The target is a TFIIB-type zinc ribbon-containing protein from the Bacteroidota/Chlorobiota group of bacteria, possibly one domain of a larger chain. The site combines strands, helices and loops, with hydrophobic side chains alongside charged ones.

Target sequence: MNECKTERNDPYTNNKGTMKRFKDKGELLSHFYDYRIVACPKCSKPVDLQDLKVTCIHCGFNKEFKPVDSWYSLHPITVEIEDFLKISCCGHTLWAMNLEHLDFLERYVESDLRERAPNINKSLASRLPKWIKSKKNRSEILKGISRLRLRLNENNYKSKNTPS

The binder is a nanobody, which starts as: QVQLQESGGGLVQPGGSLRLSCTASESLDDFQIVGWYRQISGKERELVARIFIWFGVIDYSDSVKGRFTITRDNTKNTVYLQMNSLKRGDTAVYYCNAYYLRPEPTKEIWGQGTQVTVSS

Every structure and binding outcome here comes from computation, and none has been measured. Each mutant is compared with the working design, the best so far, and its swaps carry forward only where stated. Residues are numbered sequentially along each chain, without an antibody numbering scheme, and belong to the binder unless marked as the target's.

## Mutant 1: CDR2 and CDR3

What do V57->F and P105->K do, given that V57 only grazes target Y33 and D69, and P105 target E82 and K86?

Prediction: The pair is predicted to boost binding and enters the working design. The nanobody shifts, resting F57 against target L29 and Y33 and K105 against target E82, while Q32 reaches target W95 and W54 target L94. The larger ring plausibly fills hydrophobic space that valine cannot, though either swap could be responsible.

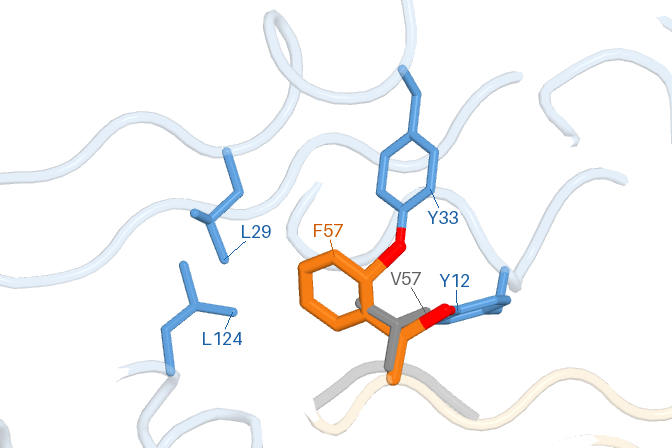
V57->F near target L29 and Y33, with the old binder laid onto the new pose, the old side chain gray, the new orange and target residues blue. In every panel, a dashed line is a polar contact in that particular model; the discussion ignores those that don't recur across predictions.

## Mutant 2: All three loops

D29 meets target P129 and hydrogen-bonds to the target's K130 backbone, I58 has no steady partner, Y99 leans on target V79, and R102 makes a backbone hydrogen bond with target K86. What follows from D29->L, I58->W, Y99->L and R102->H?

Prediction: Predicted affinity decreases sharply, and no reliable pose emerges. Leucine cannot make the side-chain hydrogen bond of D29, which is one possible cost.

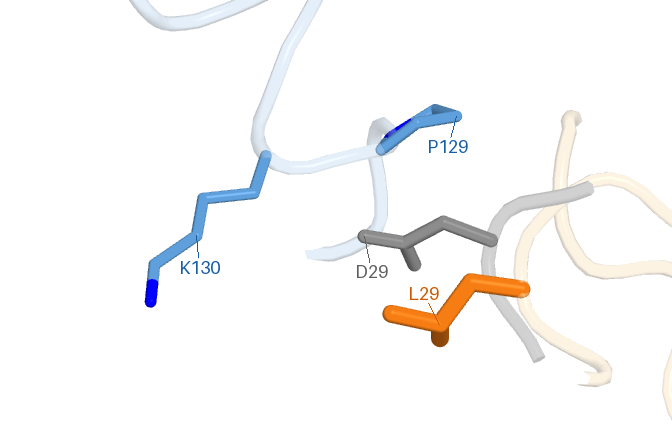
D29->L beside target P129 and K130, with the mutant laid onto the earlier pose.

## Mutant 3: Rearranging aromatics

F52 rests on target H75 and F57 on target L29 and Y33, while D59 lacks a steady contact and T106 hydrogen-bonds to target E82 and K86. How do F52->R, F57->S, D59->F and T106->S fare?

Prediction: The set is computed to be strongly unfavorable. The nanobody's placement becomes uncertain, perhaps because polar side chains replace rings that cover the target's surface.

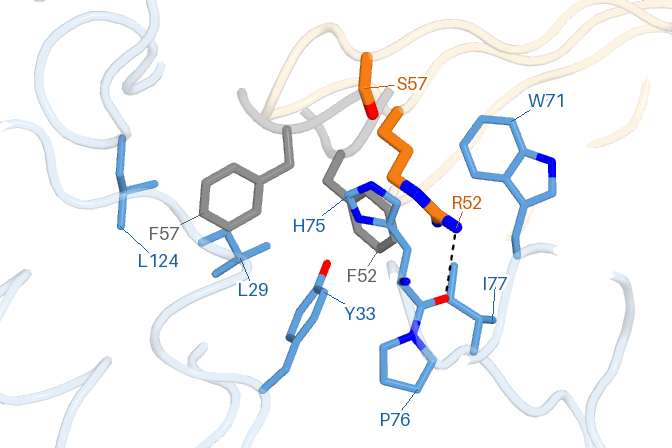
F52->R and F57->S with target L29, Y33 and H75.

## Mutant 4: Beside target H75

I33 brushes target H75, and F52 lies against it. What about I33->H and F52->I?

Prediction: Predicted affinity stays about the same. The pose shifts, neither new residue finds a steady partner, and Y99 leaves target V79, suggesting that these contacts are dispensable here.

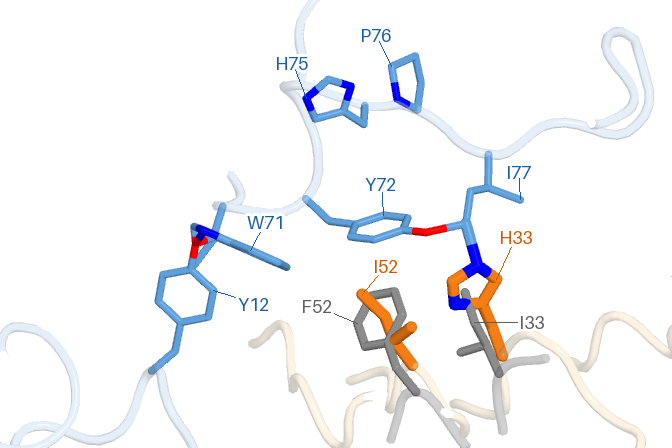
F52->I and I33->H near target H75, P76 and I77.

## Mutant 5: Position 52 alone

What does F52->L do alone, replacing the ring that lies against target H75?

Prediction: This swap is predicted to be helpful and joins the working design. L52 has no lasting target contact and P103 loses target T93, so the contacts do not explain the gain.

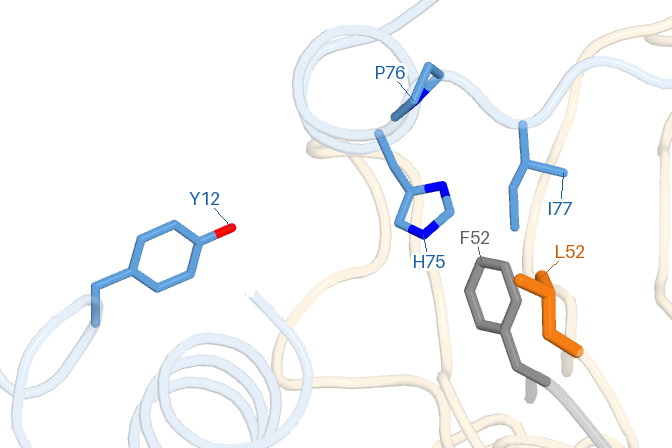
F52->L near target H75, P76 and I77.

## Mutant 6: Leucines and an aspartate

D30 hydrogen-bonds to target H92, F55 sits against target W95 and H101, G56 skims target R127, and E104 skims target K86. What comes of D30->L, F55->L, G56->L and E104->D?

Prediction: Together they are predicted to diminish binding greatly, leaving no dependable pose. Removing the hydrogen-bonding side chain of D30 may contribute.

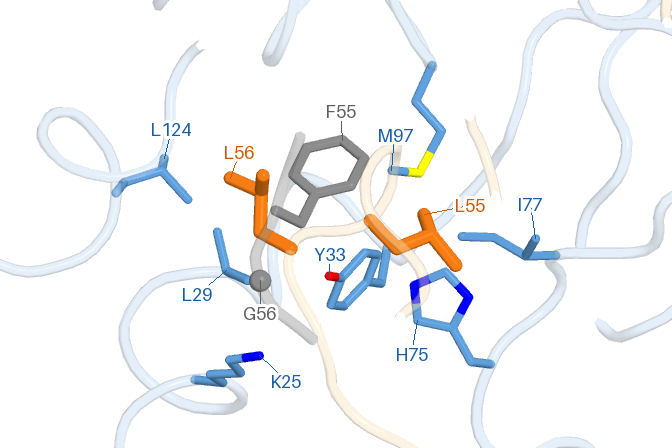
F55->L and G56->L, laid onto the earlier pose near target L29, M97 and L124.

## Mutant 7: CDR2 and position 105

In the current model, F57 contacts target W71, which I58 grazes. K105 lightly touches target E82 and K86, and L52 has no steady partner. How do L52->H, F57->V, I58->T and K105->P compare?

Prediction: Predicted affinity falls steeply. In a shifted pose, V57 meets target Y72, while D29, Q32 and W54 lose target K130, W95 and L94, respectively. Those contacts arrive with mutant 1, so undoing its swaps may be the cause.

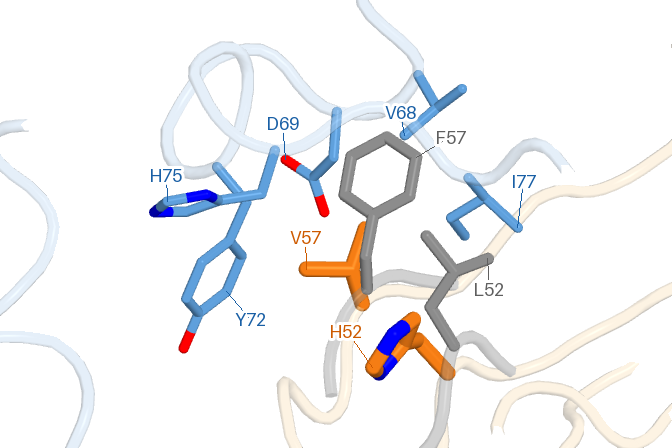
F57->V and L52->H near target Y72 and H75, with the old binder laid onto the new pose.

## Mutant 8: Positions 33, 55, 56 and 106

I33 has no steady contact, F55 meets target W95 and H101, G56 brushes target R127, and T106 hydrogen-bonds to target E82 and K86. What happens with I33->V, F55->L, G56->P and T106->Y?

Prediction: Predicted affinity increases, and all four swaps carry forward. The pose adjusts, with L55 against target M97 and P56 against target L124. Y106 keeps the backbone bond to target E82, lies along target D83 and K86, and hydrogen-bonds to that aspartate. Proline may stiffen CDR2 while tyrosine covers more surface, but neither effect is isolated.

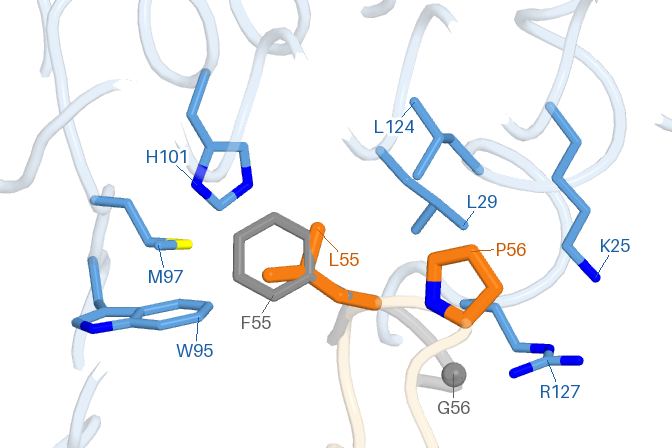
F55->L and G56->P with target W95, M97 and L124.

## Mutant 9: Earlier residues revisited

P56 touches target L124, F57 target L29 and Y33, and K105 target E82, while V33 has no steady partner. Where do V33->I, P56->G, F57->V and K105->P lead?

Prediction: These reversions are predicted to be very harmful, and the pose is unresolved. A floppier CDR2 with less hydrophobic surface is a plausible reason.

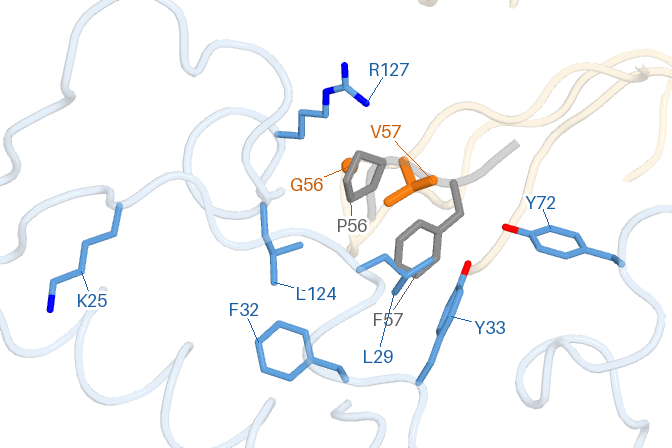
P56->G and F57->V near target L29, Y33 and L124.

## Mutant 10: Position 101 alone

L101 nestles against target T93 and W95, with a backbone hydrogen bond to that threonine. What is the effect of L101->H?

Prediction: It is computed to be highly unfavorable, with no trustworthy placement. A flat, polar histidine probably suits this spot less well than hydrophobic leucine.

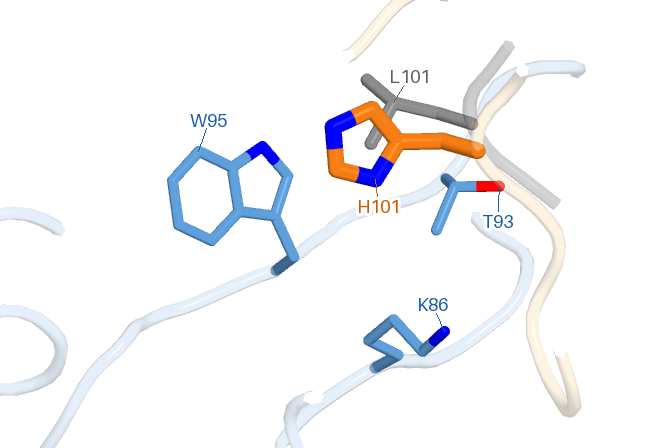
L101->H beside target K86, T93 and W95.

## Mutant 11: Hydrophobic shapes

L52 grazes target Y33 and I53 target R127, while L55 rests on target M97 and Y99 on target T78 and V79. What do L52->I, I53->V, L55->I and Y99->L change?

Prediction: Predicted affinity drops a long way, and no clear pose forms. The new side chains are all hydrophobic, which suggests that shape and size matter too.

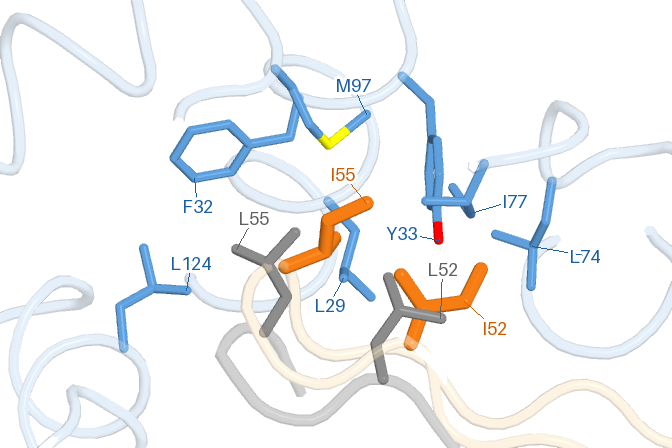
L55->I and L52->I, laid onto the earlier pose near target Y33 and M97.

## Mutant 12: Larger side chains

D29 contacts target P129, L55 target M97 and P56 target L124, while D59 just reaches target L74. How do D29->Q, L55->Y, P56->M and D59->F perform?

Prediction: They are predicted to be harmless but no improvement, so the working design stands. In a shifted pose, Y55 lies among target L29, W95, H101, L124 and L128, hydrogen-bonding to that histidine. Q29 bonds to the target's K130 backbone, M56 meets target R127, and F59 meets target D69. Losing the contacts of Y99 with target V79 and P103 with target T93 may offset these gains.

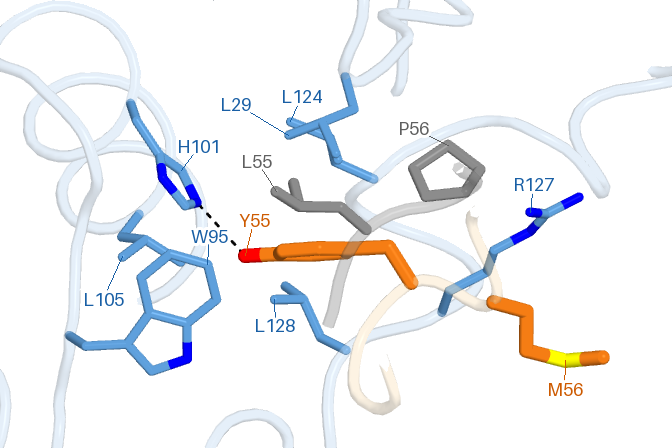
L55->Y and P56->M among target W95, H101, L124 and R127.

## Mutant 13: Positions 50, 54, 103 and 105

R50 hydrogen-bonds to the target's H75 backbone, and W54 sits among target L94, W95, P129, W131 and I132. P103 meets target I87, S88 and T93, and K105 target E82. What results from R50->F, W54->V, P103->H and K105->H?

Prediction: The combination is predicted to diminish binding severely. F50 finds target W71, but V54 retains only target W95, both histidines make glancing contact, and L101 loses its backbone bond as the pose moves. Valine is probably too small to replace tryptophan, though the other swaps may share the blame.

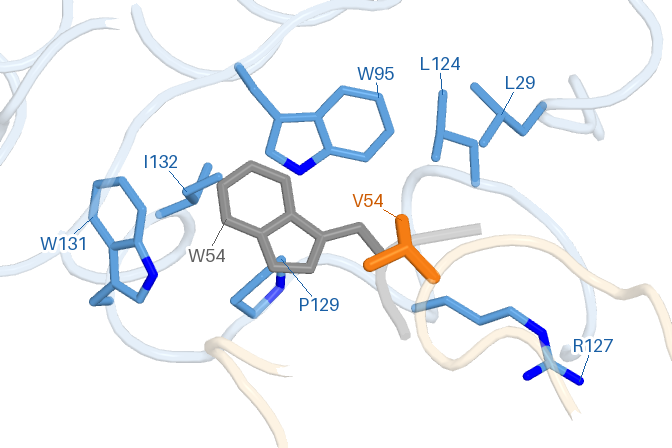
W54->V with target W95, P129, W131 and I132.

## Mutant 14: Position 55 alone

L55 lies against target M97. What does its isomer do in L55->I?

Prediction: Predicted affinity decreases greatly. I55 keeps target M97 and adds target L29 and Y33, while P103 loses target T93. The contacts hardly explain so large a drop, but branching nearer the backbone may strain the loop.

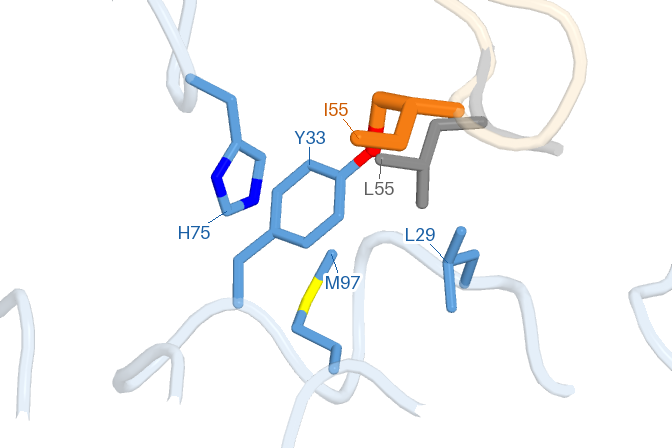
L55->I near target L29, Y33 and M97, with the old binder laid onto the new pose.

## Mutant 15: Serines and rings

P56 contacts target L124, F57 target L29 and Y33, and L101 target T93 and W95, while R102 brushes target K86 and T93. How do P56->S, F57->Y, L101->F and R102->S turn out?

Prediction: They are computed to be very unfavorable, and the complex has no settled arrangement. Phenylalanine may crowd the spot that L101 fits, and serine may loosen CDR2.

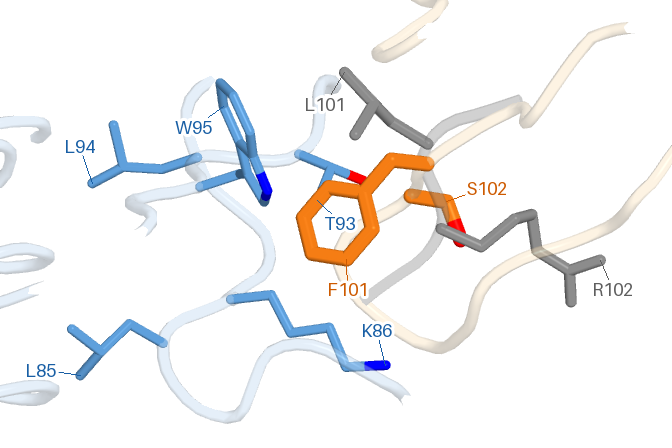
L101->F and R102->S, laid onto the earlier pose near target K86, T93 and W95.

## Mutant 16: Positions 29 and 55

With D29 against target P129 and L55 against target M97, what do D29->S and L55->Y bring?

Prediction: The pair is predicted to be highly harmful, with no reliable pose. Since mutant 12 tolerates Y55, either S29 is costly or tyrosine seems to need the swaps that accompany it there.

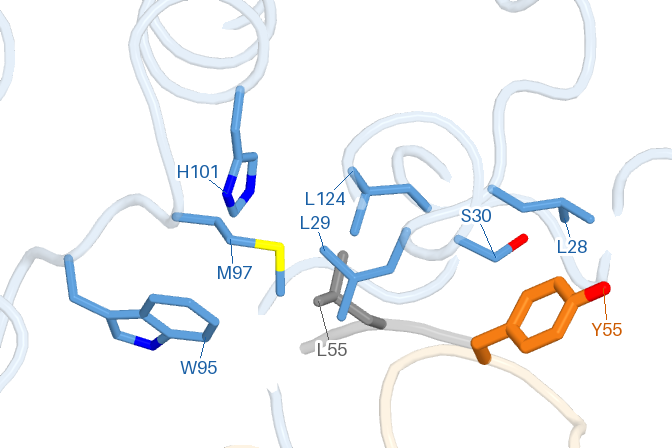
L55->Y near target W95, M97 and H101.

## Mutant 17: Similar chemistry

L55 touches target M97, F57 target L29 and Y33, L101 target T93 and W95, and K105 target E82. What about L55->I, F57->W, L101->V and K105->R?

Prediction: Predicted affinity plunges, and the pose is uncertain. L55->I could account for this, given mutant 14, so the other swaps cannot be judged individually.

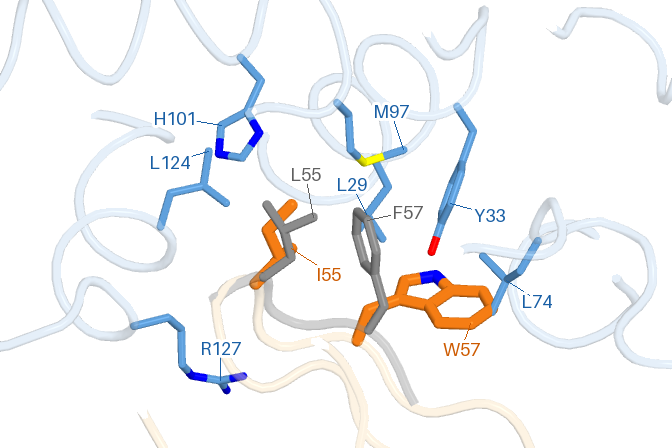
L55->I and F57->W, laid onto the earlier pose near target L29, Y33 and M97.

## What this target wants

The best design is mutant 8, which carries I33->V, F52->L, F55->L, G56->P, V57->F, P105->K and T106->Y. Its predicted binding is far better than the starting design's, and its interface is modelled with confidence.

Final sequence: QVQLQESGGGLVQPGGSLRLSCTASESLDDFQVVGWYRQISGKERELVARILIWLPFIDYSDSVKGRFTITRDNTKNTVYLQMNSLKRGDTAVYYCNAYYLRPEKYKEIWGQGTQVTVSS

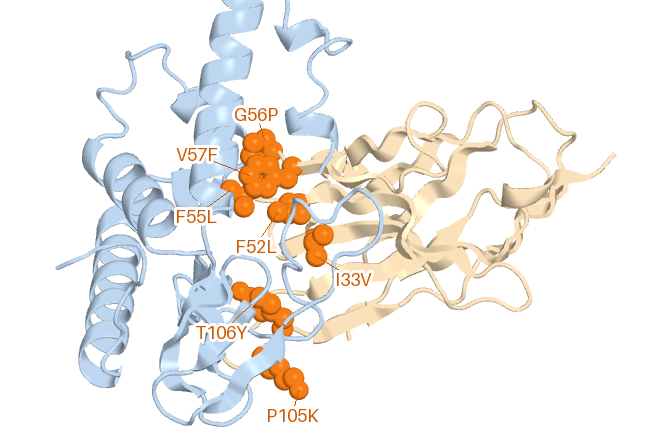
The final complex, with the target pale blue, the binder pale orange and side chains that differ from the start as orange spheres.

The predictions favor a hydrophobic CDR2, with a large aromatic at 54 among target W95, P129 and I132, leucine at 55 against target M97, proline at 56 by target L124, and phenylalanine at 57 on target L29 and Y33. At 52 they prefer leucine to phenylalanine, despite little contact.

In CDR3 they favor leucine at 101 against target T93 and W95, proline at 103 along the target's strands, and K105 and Y106 beside the acidic target E82 and D83. Polar D30, Q32 and R50 add hydrogen bonds to target H92, D83 and H75, respectively.

Only the preferences at 52, 55 and 101 rest on single swaps, and the others are inferred from combinations and contacts. The predictions argue most clearly against isoleucine at 55 and histidine at 101, and more tentatively against shrinking W54 or F57. They also caution against chasing extra contacts, which do not reliably raise predicted affinity.